The binder, a 90-residue helical minibinder, covers a surface built around an exposed loop, the helices on either side of it, and a pair of strands joined by a turn. That surface belongs to the target, a DUF3253 domain-containing protein from Betaproteobacteria.

Target sequence: MDKQLVIAVAAQIRDYLSRRPHASDTAEGIHQWWICWDTTPEAISVTIAALEHLESKDLIAQWKSGNRMIWRRSVTRQSNGPALPDRMKTMGEI

Starting binder: MSLFELFDLLSDSDIRKILKKAGDYDKIDEDEFVDLVLEILEENGIKVSKEELYIKFKEFVRLFKKNKGVKNPEERIDKFLETLEERRKQ

The target's loop runs from Arg20 to Thr26 and meets the start of binder helix 2 and one face of binder helix 5. The target's strands present Ser65, Arg68, Ile70 and Arg72. All structures and binding effects here are model predictions, so experiments might show something different. Each variant is made by mutating the parent, the best binder up to that point, and is compared with it.

## Variant 1

Q: Binder Ser11, in a loop, rests against target Asp25. Binder Glu85, in helix 5, lies along target Arg20, Pro21 and His22, hydrogen bonding to the last. Would Ser11Tyr with Glu85His hurt binding?

A: Yes, it is predicted to hurt badly, and the parent stays. The binder can no longer be placed reliably on the target. Tyrosine may crowd the loop, or histidine may fail to replace glutamate's hydrogen bonds.

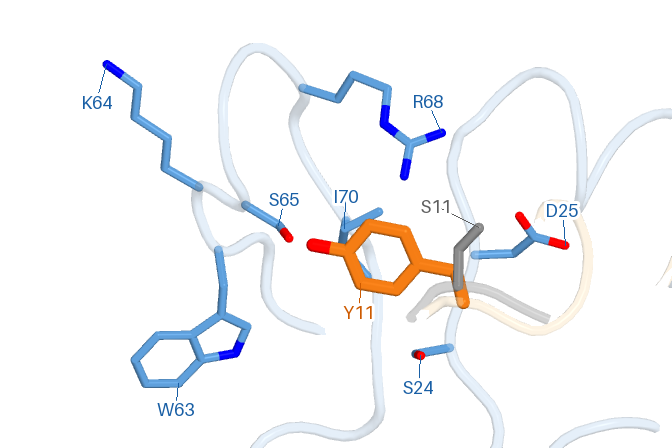
Ser11Tyr laid onto the parent's pose near target Asp25, Arg68 and Ile70, with the old side chain gray, the new one orange and target residues blue. The close-ups each come from a single predicted structure, whose polar contacts are dashed; the discussion ignores those that don't recur across predictions.

## Variant 2

Q: Ser11Asp changes only the binder serine beside target Asp25. Good idea or bad idea for binding?

A: Bad idea; predicted binding drops steeply, and the mutation is discarded. No dependable pose emerges, but repulsion between the new carboxylate and target Asp25 is a likely cause.

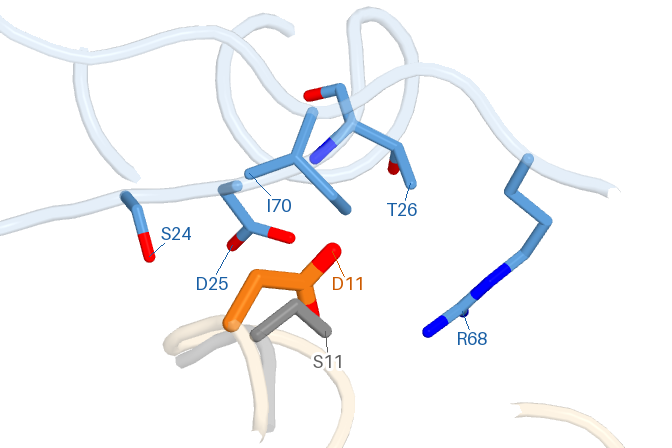
Ser11Asp laid onto the parent's pose near target Ser24, Asp25 and Thr26.

## Variant 3

Q: In binder helix 5, Leu81 grazes target Arg20 and Lys89 leans on target Pro21. What do Leu81Glu and Lys89Gln do to binding?

A: They are predicted to weaken it, so neither is kept. Binder Glu81 forms a salt bridge with target Arg20, but binder Glu82 loses its own. Binder Gln89 only skims target His22, and binder Glu85 stops packing against target Arg20 and Pro21. The new bridge seems to replace an existing one while packing is lost.

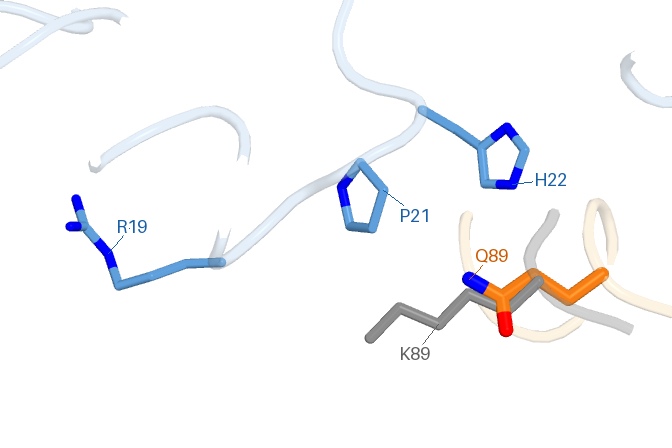
Lys89Gln with target Arg19, Pro21 and His22.

## Variant 4

Q: Binder Glu82, in helix 5, has a salt bridge with target Arg20. How does the Glu82Asp variant compare with the parent in affinity?

A: It is predicted to outperform the parent, and takes its place. Binder Asp82 keeps the bridge. Target Arg20 also gains packing from binder Leu81, plus a salt bridge and a backbone hydrogen bond from binder Asp78. The shorter acid probably lets these neighbours gather around the arginine.

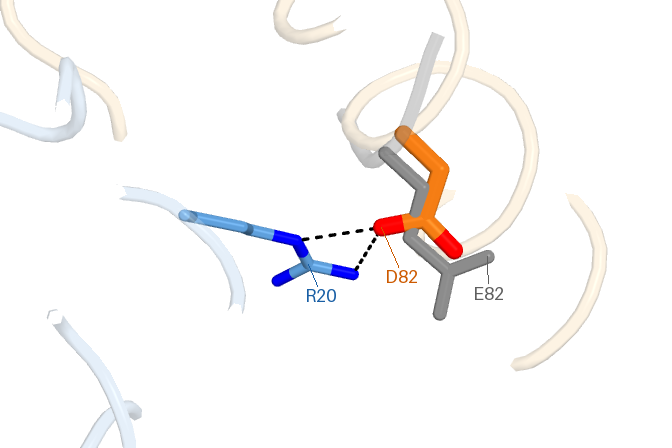
Glu82Asp beside target Arg20, with the old binder laid onto the new pose.

## Variant 5

Q: Binder Ser13, in helix 2, hydrogen bonds to target Asp25 through both backbone and side chain. What is the binding outcome of Ser13Asn?

A: A large predicted reduction, so serine stays. The variant's placement is uncertain. Serine's short hydroxyl and backbone NH can grip a carboxylate together, a geometry the longer asparagine probably cannot match.

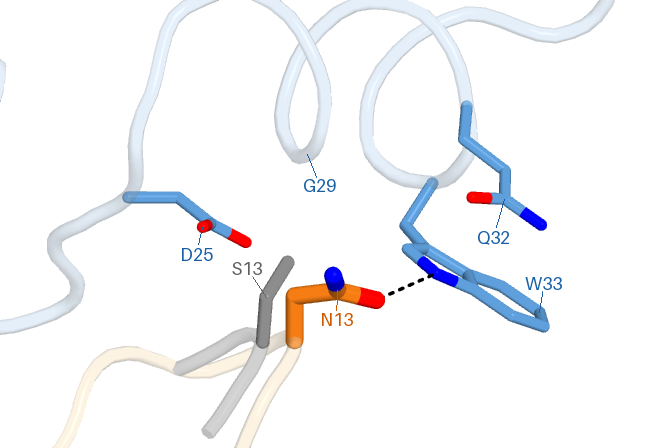
Ser13Asn with target Asp25, Gly29, Gln32 and Trp33.

## Variant 6

Q: Binder Ser11 contacts target Asp25. Binder Arg16, in helix 2, lies against target Trp33 and near the like charge of target Arg20, while binder Glu74, in helix 5, brushes that tryptophan. Would Ser11Val, Arg16Ile and Glu74Ser hurt binding?

A: Yes, severely in the prediction, and all are dropped. No trustworthy pose shows which matters most. Valine offers the target aspartate no polar group, and isoleucine lacks arginine's reach, so either could contribute.

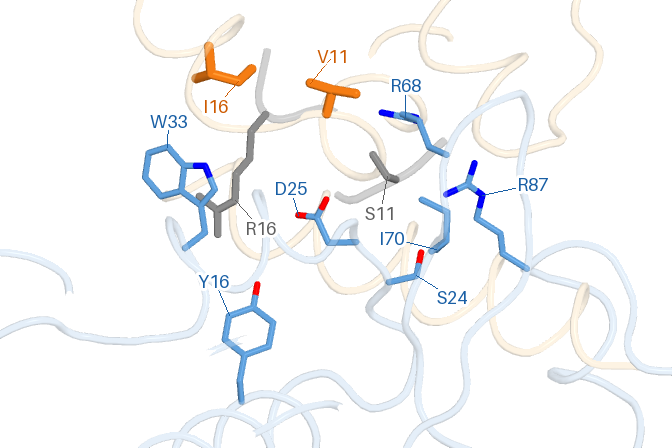
Arg16Ile and Ser11Val laid onto the parent's pose near target Tyr16, Asp25 and Trp33.

## Variant 7

Q: In helix 2, binder Asp12 touches target Ala23 and pairs backbones with target Ser24, while binder Arg16 meets target Trp33. Asp12Leu with Arg16Glu: good idea or bad idea?

A: Bad idea; computed affinity falls sharply, and the parent stands. The model finds no convincing arrangement. Removing a positive charge near target Arg20 looks attractive, but the pair may disturb how helix 2 seats on the target loop.

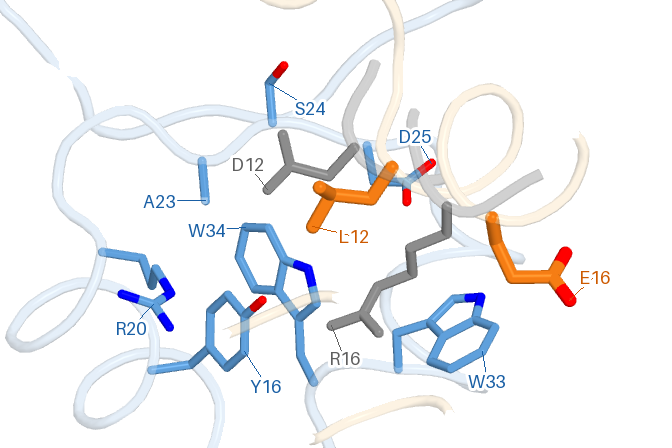
Asp12Leu and Arg16Glu with target Arg20, Ala23, Ser24 and Trp33.

## Variant 8

Q: Binder Leu10, in a loop, just reaches target Ser24. In helix 5, binder Glu85 spans target Arg20 to His22, and binder Arg88 rests on that histidine. What do Leu10Glu, Glu85Ser and Arg88Val do to binding?

A: They weaken modelled binding and are not kept. The pose shifts, and binder Glu10 gains a backbone hydrogen bond to target Ser24, packing with target Ile70 and a salt bridge to target Arg72. However, binder Ser85 holds only target His22, binder Val88 has no lasting contact, and binder Asp78 loses its backbone bond to target Arg20. The losses along helix 5 apparently outweigh the gains.

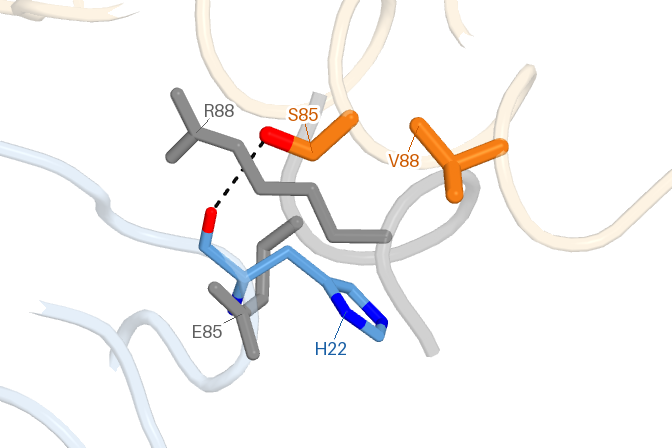
Glu85Ser and Arg88Val near target His22, with the old binder laid onto the new pose.

## Variant 9

Q: Binder Phe7, in helix 1, has no consistent target contact, and binder Ser11 sits against target Asp25. How does the variant with Phe7Ile and Ser11Thr compare with the parent?

A: It comes out ahead in predicted affinity and becomes the parent. Binder Thr11 hydrogen bonds to target Asp25 and nestles against it and target Ile70, while binder Ile7 stays off the interface. Binder Glu43 and Asn44 gain backbone hydrogen bonds with target Asn67, though binder Lys89 leaves target Pro21. Threonine plausibly helps by keeping a hydroxyl and adding a methyl, but Phe7Ile may share the credit.

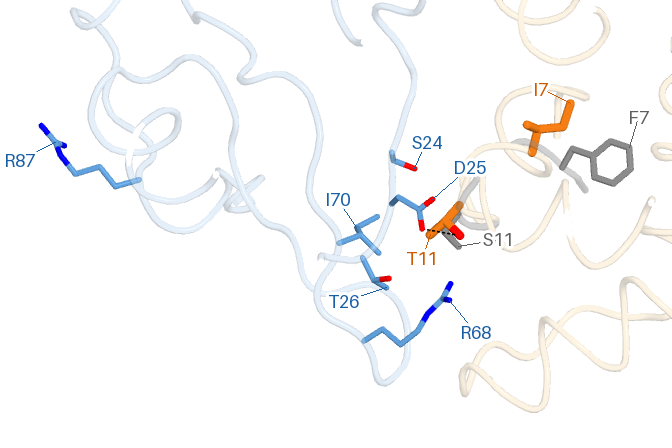
Ser11Thr and Phe7Ile with target Asp25, Arg68 and Ile70.

## Variant 10

Q: Binder Leu9, in helix 1, lightly contacts target Ser65 and Arg68. What is the binding outcome of Leu9Ser?

A: A predicted reduction, so leucine remains. Serine makes the same faint contacts, but hydrogen bonds vanish between binder Glu43 and target Asn67, and between binder Glu85 and target Ala23. Leucine's bulk may support the binder's shape.

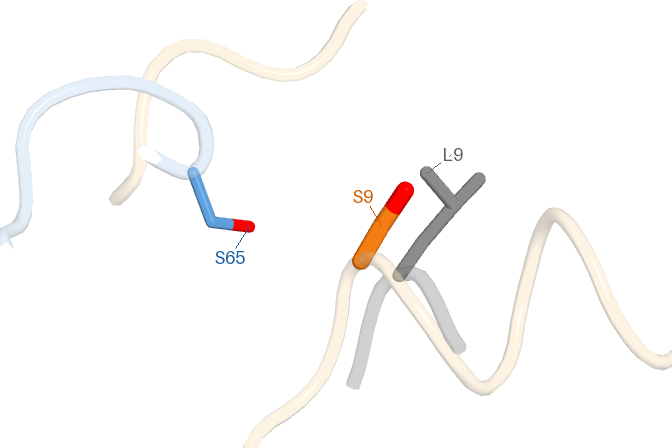
Leu9Ser near target Ser65.

## Variant 11

Q: Binder Asp8, in helix 1, has a backbone hydrogen bond to target Arg72, and binder Glu85 hydrogen bonds to target His22 and Ala23. Would Asp8Glu with Glu85Gln hurt binding?

A: Yes, it is expected to, and the parent is retained. Binder Glu8 preserves the backbone bond. Binder Gln85 still touches target Arg20 and His22 but loses the hydrogen bonds. This suggests the loop prefers a carboxylate acceptor, although neither mutation is tested alone.

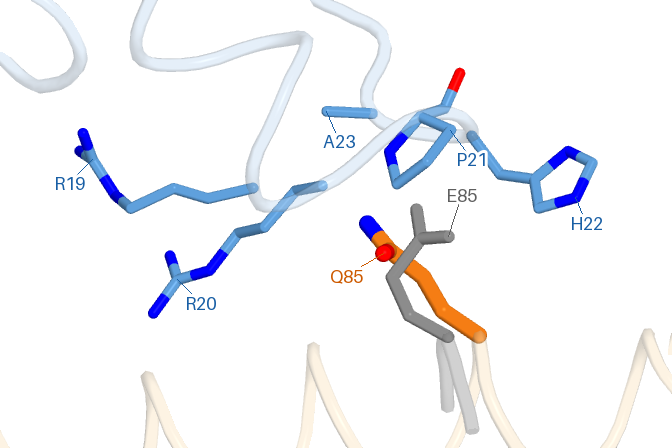
Glu85Gln with target Arg20, Pro21, His22 and Ala23.

## Variant 12

Q: Neither binder Leu3, in helix 1, nor binder Lys79, in helix 5, stays in touch with the target. Leu3Phe with Lys79Arg: good idea or bad idea?

A: Good idea; predicted affinity rises, and both are carried forward. Neither new side chain engages the target, so the contacts do not explain the gain.

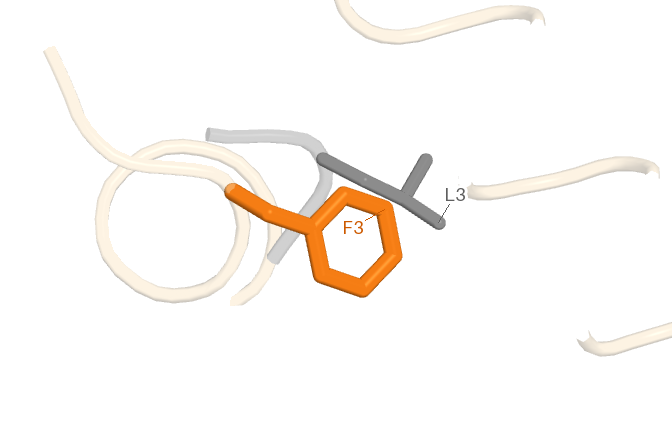
Leu3Phe, with no target residue close enough to draw.

## Variant 13

Q: Binder Glu30, in helix 3, has no regular partner on the target. What does Glu30Ser do to binding?

A: It greatly weakens predicted binding, so glutamate stays. Serine has no partner either, and the interface offers no explanation. An effect on the binder's own fold is possible.

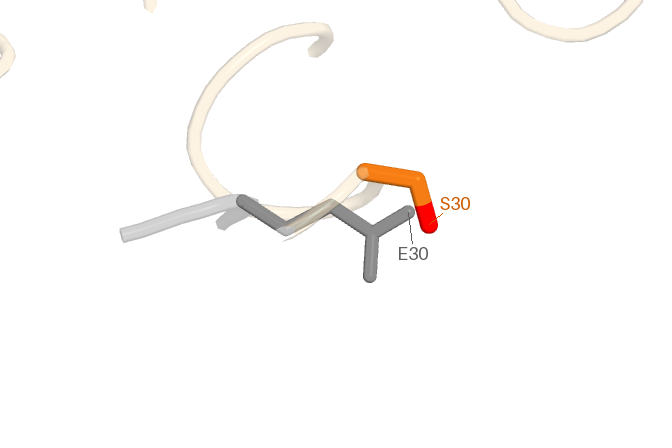
Glu30Ser, with no target residue near enough to show.

## Variant 14

Q: Binder Asp12 touches target Ala23 and the backbone of target Ser24. Binder Leu53 and Val61, in helix 4, lie off the interface. How does the variant with Asp12His, Leu53Ile and Val61Ser compare with the parent?

A: It surpasses the parent in computed affinity and replaces it. Binder His12 keeps the old contacts, fits against target Tyr16 and Arg20, and hydrogen bonds to the tyrosine. Binder Ile46 now meets target Gly66, while binder Glu85 loses its bond to target Ala23. The histidine ring is a plausible source of the gain, but the helix 4 mutations, still without target contacts, cannot be excluded.

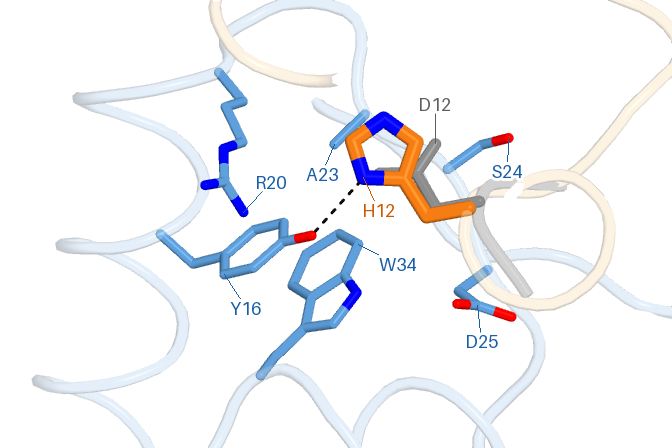
Asp12His with target Tyr16, Arg20, Ala23 and Ser24.

## Variant 15

Q: Binder Arg16 now hydrogen bonds to target Tyr16, besides lying on target Trp33 and near target Arg20. What is the binding outcome of Arg16Glu alone?

A: A reduction in modelled binding, so arginine is kept. Glutamate removes the like-charge pairing and both touches and hydrogen bonds to target Trp33, but loses target Tyr16. Arginine's long reach across this aromatic patch seems worth the repulsion.

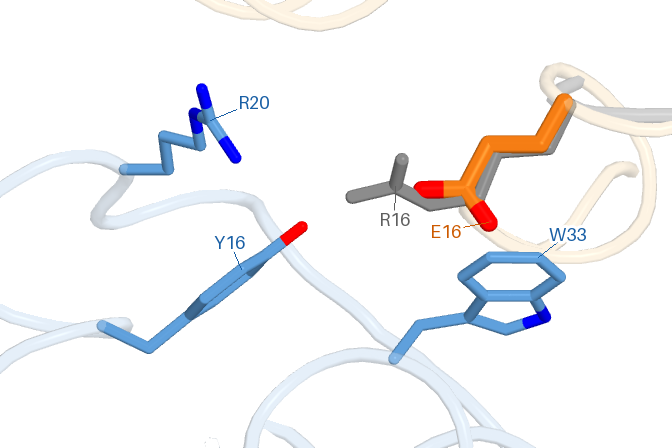
Arg16Glu with target Tyr16, Arg20 and Trp33.

## Variant 16

Q: Binder Arg16 contacts target Tyr16 and Trp33, binder Asn44 in helix 3 hydrogen bonds to target Asn67 and Arg68, and binder Leu81 presses on target Arg20. Would Arg16Leu, Asn44Ser and Leu81Met hurt binding?

A: Yes, the predicted loss is large, and none is kept. Binder Ser44 and Met81 preserve their predecessors' contacts. Binder Leu16 still meets target Trp33 but cannot hydrogen bond to target Tyr16. That may contribute, though the contacts hardly explain so large a drop.

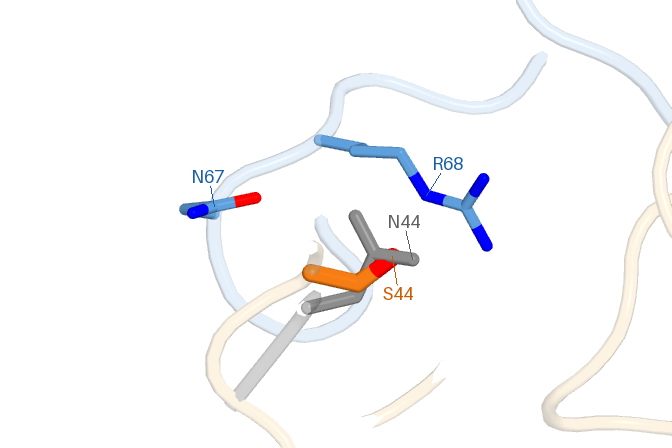
Asn44Ser with target Asn67 and Arg68.

## Variant 17

Q: Binder Asp14, in helix 2, forms a salt bridge with target Arg68, and binder Arg88 lies against target His22. Asp14Ser with Arg88Leu: good idea or bad idea?

A: Bad idea; binding is predicted to drop, and the parent stays. Binder Leu88 still covers target His22, but binder Ser14 scarcely reaches target Arg68, and binder Asn44 lets go of target Asn67 and Arg68. New contacts from binder Asp8, Leu9 and Thr11 do not appear to compensate. The salt bridge may hold the target arginine in place for its other partners.

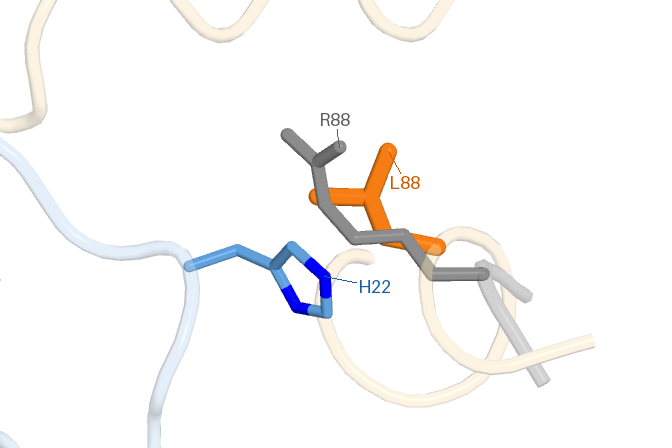
Arg88Leu beside target His22.

## The final design

Variant 14 is the best overall, with a confidently modelled interface and far better predicted binding than the start. It carries Leu3Phe, Phe7Ile, Ser11Thr, Asp12His, Leu53Ile, Val61Ser, Lys79Arg and Glu82Asp.

Final binder: MSFFELIDLLTHSDIRKILKKAGDYDKIDEDEFVDLVLEILEENGIKVSKEEIYIKFKEFSRLFKKNKGVKNPEERIDRFLDTLEERRKQ

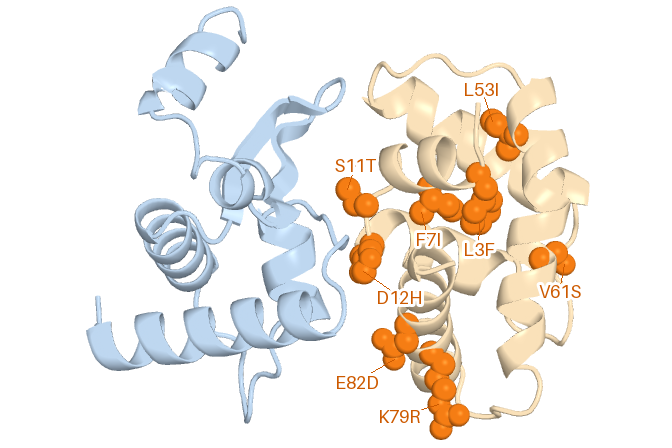
The whole final complex, with the target pale blue, the binder pale orange and side chains that differ from the start as orange spheres.

## What this target wants

The predictions favor small hydroxyl side chains at binder positions 11 and 13, beside target Asp25. Between them, binder position 12 pairs backbones with target Ser24, and a histidine there also reaches target Tyr16 and Arg20. Arginine is favored at binder position 16, against target Tyr16 and Trp33, despite the nearby positive charge.

Elsewhere the predictions favor well-placed acids. Binder Asp78 and Asp82 surround target Arg20, with binder Leu81 supplying nonpolar packing. Binder Glu85 hydrogen bonds to target His22, and binder Asp14 pairs with target Arg68, supported by the polar binder Asn44.

The clearest things to avoid, each predicted to harm binding alone, are an acid at binder position 11 or 16, asparagine at 13, and serine at 9 or 30. Combined mutations also caution against replacing binder Asp14 or Glu85, or adding a salt bridge at the expense of the existing hold on target Arg20, Pro21 and His22.